# Sequence changes in a minibinder against FliE

The target is the flagellar hook-basal body complex protein FliE from Helicobacter hepaticus.

Target sequence: MSNKFGVITNDIQPIGTNNKNVENIKNRQDGLDFIKTLKDSIQDVNTEQQTSEKALADIASGQVKDLHQAAIAINRAENSMKVMLEVRNKAINAYKEILRTQI

Starting binder: VVVVVVARAARTLARIRRTLNDLIDVIDDDDDIGTILTKVTKATDSMVEAMKSAKNAVIDLIRRVSSQ

Co-folded model of the target and the binder:
Amino acid sequence: MSNKFGVITNDIQPIGTNNKNVENIKNRQDGLDFIKTLKDSIQDVNTEQQTSEKALADIASGQVKDLHQAAIAINRAENSMKVMLEVRNKAINAYKEILRTQI
Amino acid sequence: VVVVVVARAARTLARIRRTLNDLIDVIDDDDDIGTILTKVTKATDSMVEAMKSAKNAVIDLIRRVSSQ
């Protein structure tokens, strides 16, 4: 009697494999959409930072002698961060609009 | 001097990358959008200052080397 669970817990969302149900998320998803966009932009910056960090470390260890590569790496890191900051600002503005509508 | 400046800049980028990883976790773990945005804003403001400092140090180093 104690073991009738678990069967449905393995329910992959089969009906909803494409059931993101975009038409049902019009109000609450406004906040989630820009947060997801923000997360994606942060992940992109993370990748660029890792690439630039390695490039600078290779120069510092003497494996690369061209300091111009250091400028390239740091500029790439800064540019990717600027993009993420703009996404952050858009997410903040969208959140403020949601708060205004909830009152 | 060159090695020190470039190594310090690389460590600064590594610190920024660690902070970005923490923010990704915040977004995944927290379900309060206001809290997420507050943490992201605070951390990214700190990152901007660190990035600007690292960029200036590298650019200044290149200018000094090139002027010789």

All structures and binding outcomes here are computed predictions, not laboratory measurements.

1. The model says A14R/M51Q strengthens the interface. On binder helix 2, Q51 keeps methionine's contacts with target E78 and M81, gives up packing against I74 and A77, and hydrogen-bonds to target Q49. On helix 1, R14 lies against target E53, as alanine did. Pairing the two glutamine amides may explain the gain, although neither change is tested alone. This candidate becomes the working design.

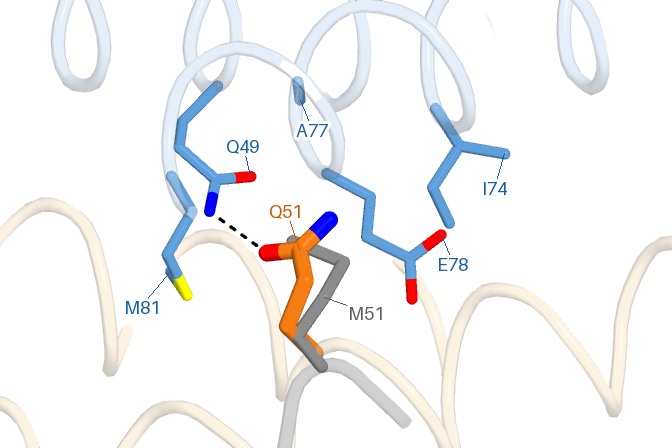
M51Q beside target Q49, E78 and M81, with the old side chain gray, the new one orange and target residues blue. Here and below, any dashes link polar atoms that lie close in one sampled model; only those that persist from model to model count as bonds in the text.

2. The predicted affinity with V3E/V58M roughly equals that of the working design. The longer M58 reaches target L56 and I74 in place of A71, while binder L13 loses I74, so the shifts may cancel. Binder position 3 only grazes target A60 either way. Neither change is kept.

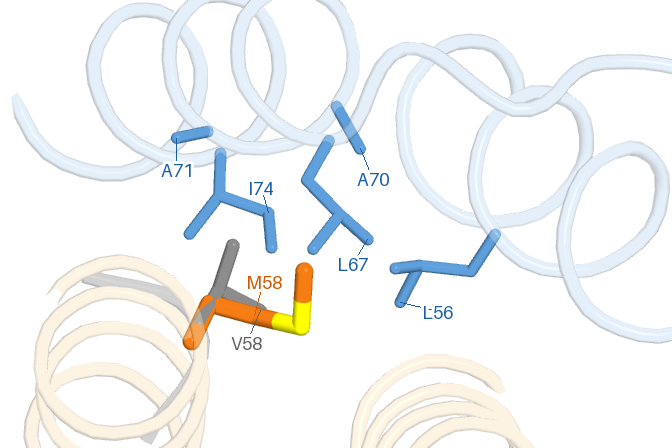
V58M among target L56, A71 and I74.

3. Under V6F/K55F, modelled affinity moves downward. Binder F6 exchanges target A60 for L67. F55 still lies against target I74 and E78 but cannot form lysine's salt bridge to E78, and binder Q51 loses its bond to target Q49. These polar losses may outweigh the added packing, and the candidate is dropped.

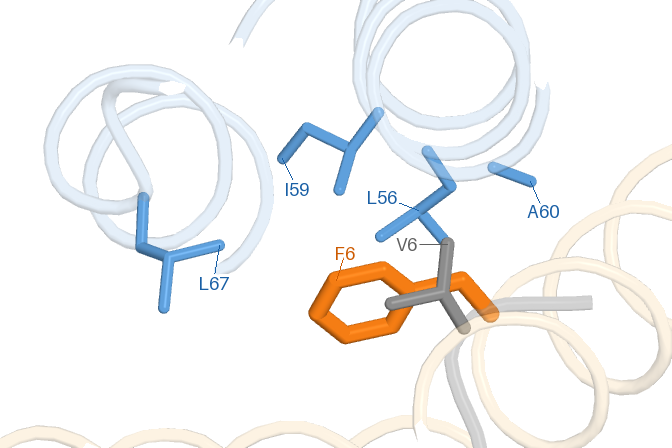
V6F beside target L56, I59, A60 and L67.

4. The computed effect of V40D/V48F/K55H/L61W on binding is strongly unfavorable. The model cannot place this binder reliably, so its contacts offer no explanation. Plausible liabilities are a charge where binder V40 met target L38, and removal of the lysine that paired with target E78. The working design stands.

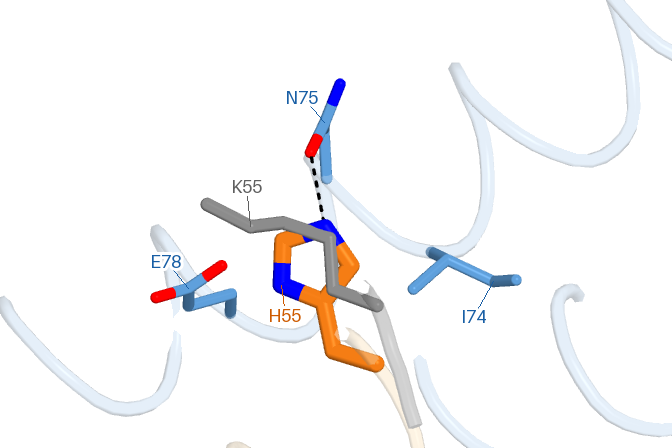
K55H with target I74, N75 and E78.

5. Owing to T44Q/K55F, the predicted complex weakens greatly. Binder Q44 adds contact with target L85 but lacks threonine's hydrogen bond to target R88, while F55 retains only target I74 and loses the E78 salt bridge. Removing polar links to both charged residues is a likely cause, and both changes are discarded.

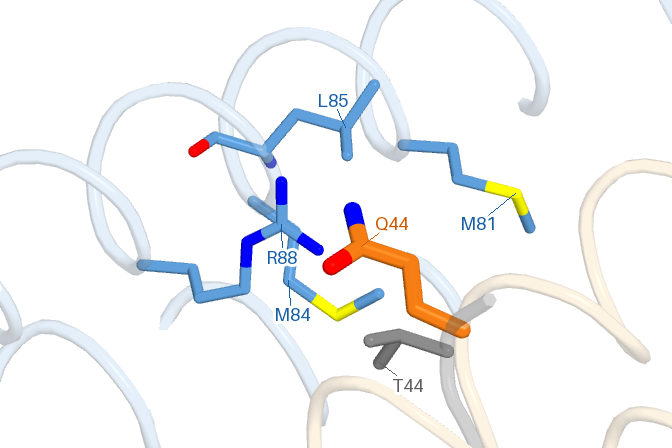
T44Q beside target M84, L85 and R88.

6. Under N21L/I62V, predicted affinity holds about steady. Binder L21 cannot hydrogen-bond to target N46 as asparagine did, which suggests that this bond is dispensable. The smaller V62 preserves contact with target L67 and H68. The working design is unchanged.

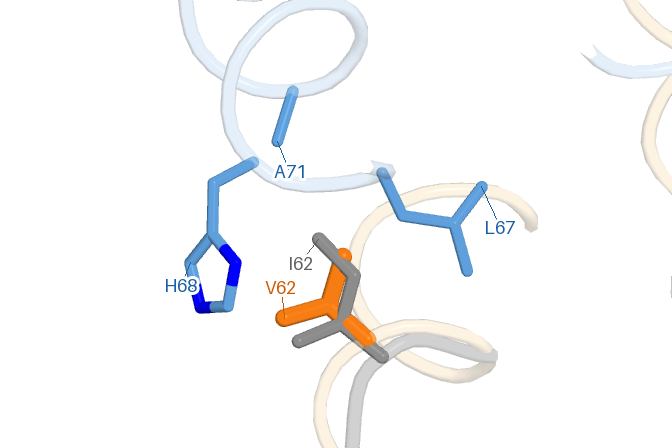
I62V near target L67, H68 and A71.

7. The model says A9L/R17Q/L37V/V48Y weakens the interface. Binder Q17 replaces a salt bridge to target E53 with hydrogen bonds to Q50 and E53, and the shorter V37 loses target A91. These losses may outweigh Y48's new reach to target M81 and K82; binder L9 hardly meets target L56. None is retained.

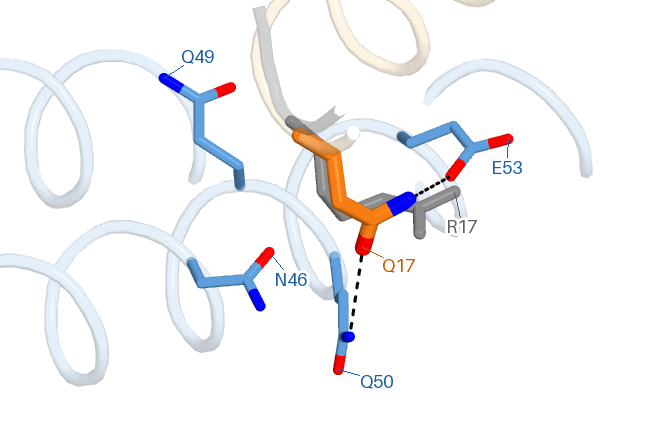
R17Q among target N46, Q49, Q50 and E53.

8. The expected affinity with V6A/A9I/N56R/V58M slightly exceeds that of the working design. Binder A6 releases target L56, which I9 now covers, and M58 spreads across the nonpolar patch of target L56, L67, A70, A71 and I74. Binder R56 makes no lasting contact. Since V58M brought no gain in candidate 2, any benefit from it may depend on the accompanying changes. All four carry forward.

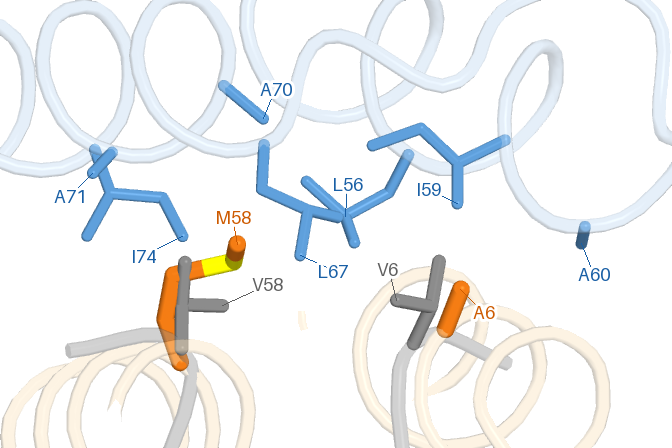
V58M and V6A around target L56, I59, L67 and I74.

9. Under A6L/K55Q, computed affinity moves downward. Binder L6 trades target A60 for L67, as phenylalanine did. Q55 hydrogen-bonds to target N75 and E78 but has no charge for the salt bridge. As in candidate 3, bulk at position 6 and lost charge at 55 cannot be separated. The pair is dropped.

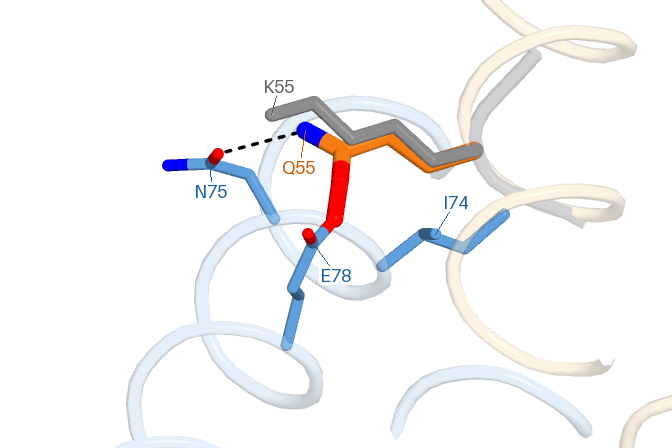
K55Q beside target I74, N75 and E78.

10. The predicted effect of L13H/I16R on binding is strongly unfavorable. Binder R16 gains a hydrogen bond to target Q49 and a salt bridge to E53, but H13 loses target S52, and binder V3, A6 and A10 each shed nonpolar contact. The new polar side chains may disturb how helix 1 sits. Neither is kept.

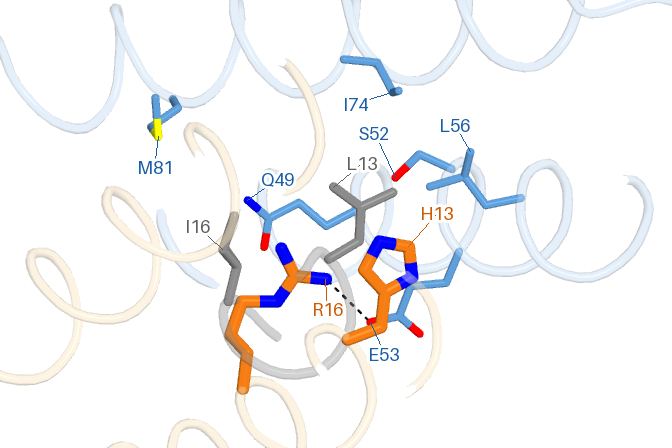
L13H and I16R near target Q49, S52, E53 and L56.

11. With L13P/M58V, the modelled complex stays about as strong as before. Binder P13 exchanges target L56 for Q49, and V58 retains only target A71 and I74. Proline usually strains a helix, so this tolerance is not well explained, though new contacts such as binder I16 with target M81 may compensate. The working design stands.

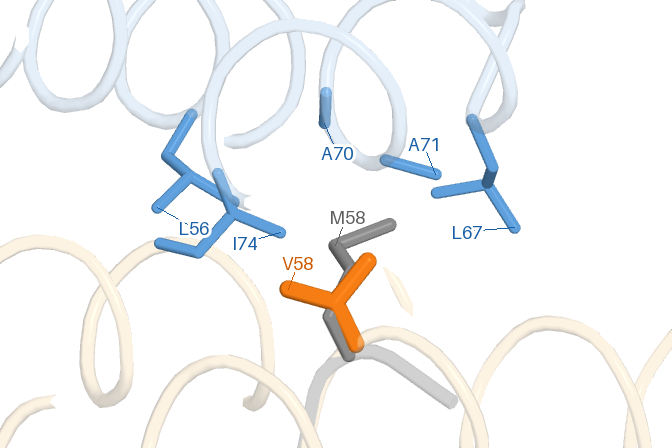
M58V among target L56, L67, A71 and I74.

12. Under M47L/Q51T, predicted affinity goes down. Binder L47 still touches target M81, but the short T51 loses that residue along with glutamine's hydrogen bonds to target Q49 and the I74 backbone. Glutamine's reach between the two target helices probably matters, and the candidate is set aside.

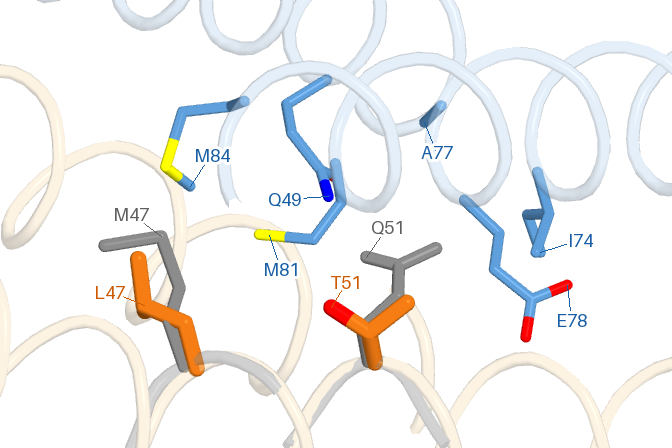
Q51T and M47L beside target Q49, I74, E78 and M81.

13. The model says L13N/T41E/T44D/I62W greatly weakens the interface. Binder N13 only brushes the target S52, E53 and L56 surface that leucine covered. D44 forms a salt bridge to target R88 while binder D45 loses its own, and E41 adds further negative charge nearby. W62 adds target H68. Lost packing and crowded acids could both contribute, and nothing carries forward.

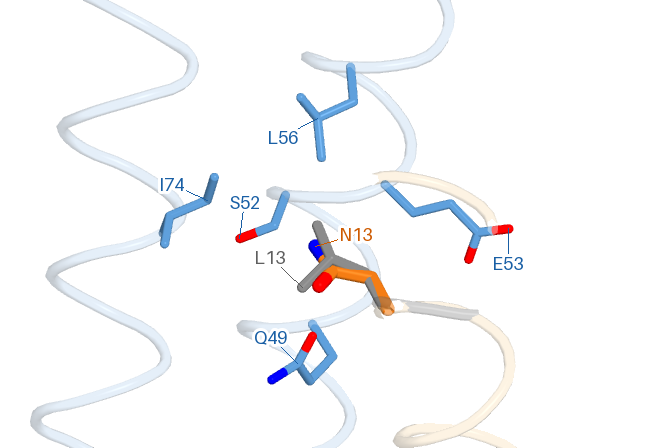
L13N near target S52, E53 and L56.

14. The computed affinity with V3L/V40W falls far short of the working design's. Binder L3 keeps target A60, and W40 adds target F34, V87 and A91 to valine's L38 and R88. However, binder A6 and A10 lose their hold on target I59, A60 and L56, suggesting that the large ring shifts the binder. Both changes are discarded.

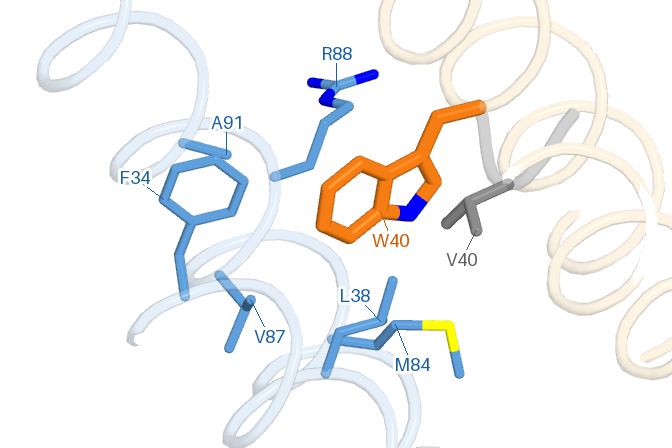
V40W among target F34, L38, V87, R88 and A91.

15. Under V2F/M58Y, expected affinity moves downward. Binder F2 settles against target I59 and V64, and Y58 keeps most of methionine's partners while hydrogen-bonding to the target L67 backbone. Yet binder positions 58, 61 and 65 all stop packing against L67, which may cost more than the rings add. The working design stays.

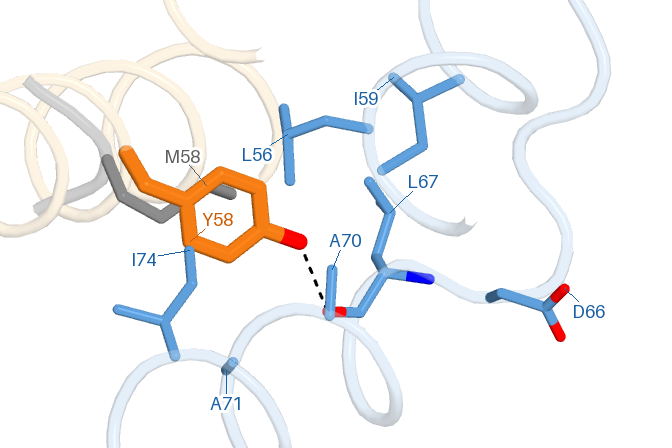
M58Y beside target L56, I59, L67 and I74.

16. The modelled effect of R14K/L20I/T41Q/I62Y on binding is slightly unfavorable. Binder K14 lacks arginine's salt bridge to target E53, and the differently branched I20 loses target I42 and Q49. Partial compensation may come from Q41 meeting target R88 and from Y62, which leaves target L67 but hydrogen-bonds to H68. The candidate is not adopted.

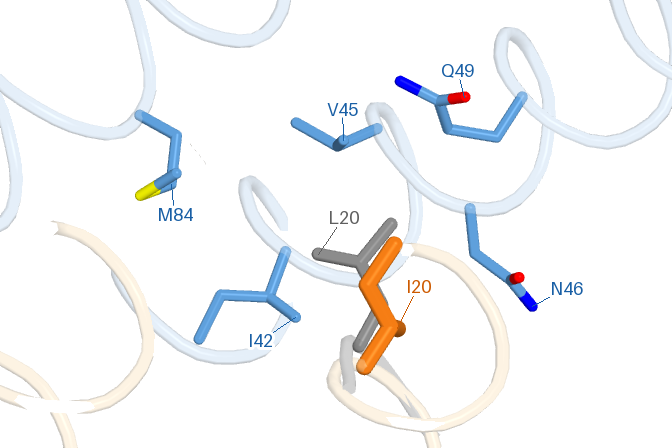
L20I among target I42, V45, N46 and Q49.

17. Owing to L20H/G34I, the predicted complex weakens greatly. Binder H20 hydrogen-bonds to target N46 but loses V45 and Q49, and binder R17 loses its salt bridge to target E53. I34 gains packing against target Y95. A polar ring may fit leucine's partly nonpolar site poorly, though I34 could share responsibility. Neither is kept.

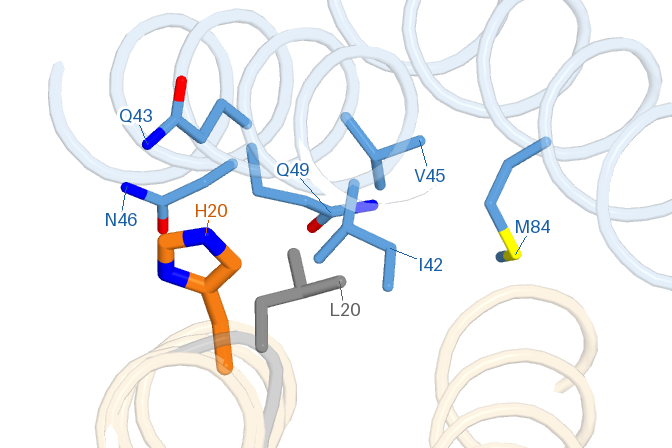
L20H beside target I42, V45, N46 and Q49.

18. Under D29N/V48M, predicted affinity goes up. Where valine touched only target L85, the long, flexible M48 also lies along target E78, M81 and K82, and binder K55 gains a hydrogen bond to target N75. Binder position 29 has no persistent contact before or after, making M48 the likelier source of the gain. Both changes enter the working design.

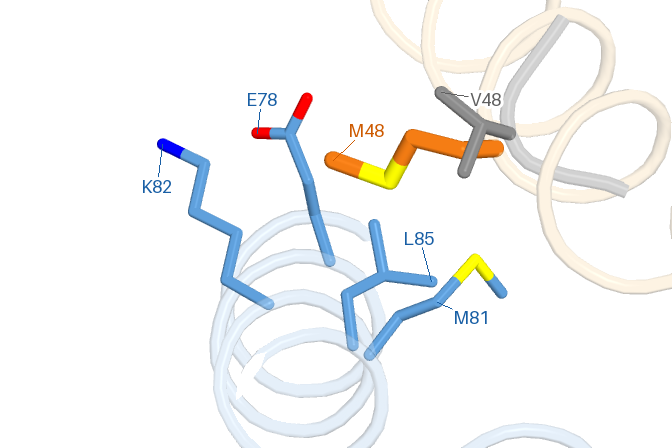
V48M along target E78, M81, K82 and L85.

19. The model says A10L/I62V slightly strengthens the interface. Binder L10 extends alanine's contact with target L56 to E53 and A57, while V62 keeps target L67 and releases H68. Because I62V was part of a neutral pair in candidate 6, the wider leucine packing is the more plausible cause. Both are retained.

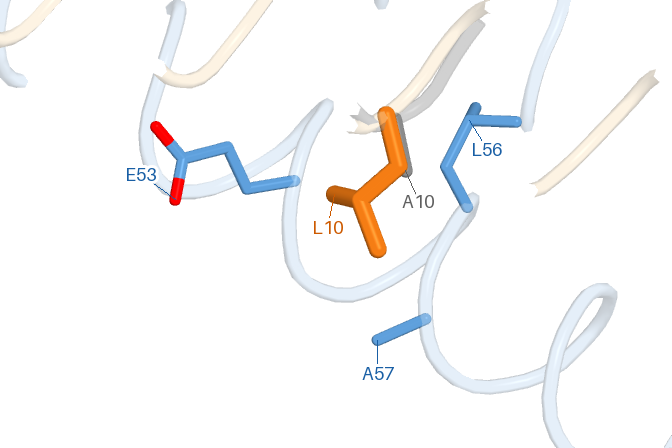
A10L beside target E53, L56 and A57.

Candidate 19 is the best design overall, carrying V6A/A9I/A10L/A14R/D29N/V48M/M51Q/N56R/V58M/I62V. It is predicted to bind far better than the starting binder, and its interface is modelled with confidence.

Final binder: VVVVVAARILRTLRRIRRTLNDLIDVIDNDDDIGTILTKVTKATDSMMEAQKSAKRAMIDLVRRVSSQ

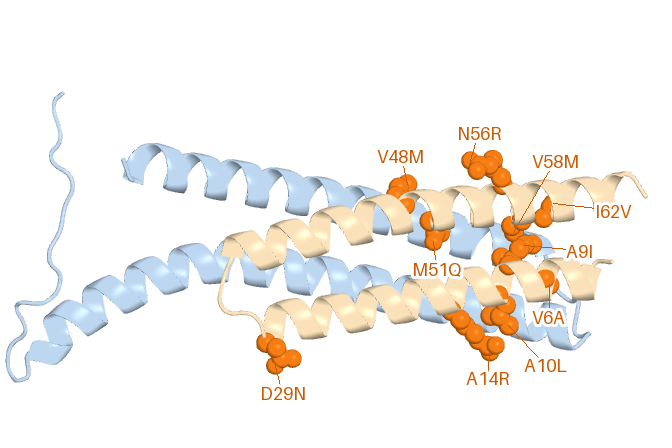
The final complex, with the target pale blue, the binder pale orange and side chains that differ from the start as orange spheres.

The predictions favor aliphatic and methionine side chains along both binder helices. On helix 1, I9, L10 and L13 surround target L56 next to a small A6, and L20 meets target I42 and V45. On helix 2, L37 reaches target A91, I92 and Y95, a compact V40 meets target L38, M48 spans target E78 to L85, and M58 covers the patch around target L67 and I74. The favored polar partners are binder R17 for target E53, T44 and D45 for target R88, Q51 for target Q49, and K55 for target E78.

Because changes always come in groups, the preferences at single positions remain inferences. With that limit, the predictions disfavor histidine or asparagine at binder position 13, histidine at 20, aspartate or tryptophan at 40, large residues at 6, tyrosine at 58, shortening Q51, and replacing R17, T44 or K55. Extra local contact tends not to help when established packing or charge pairs are lost elsewhere.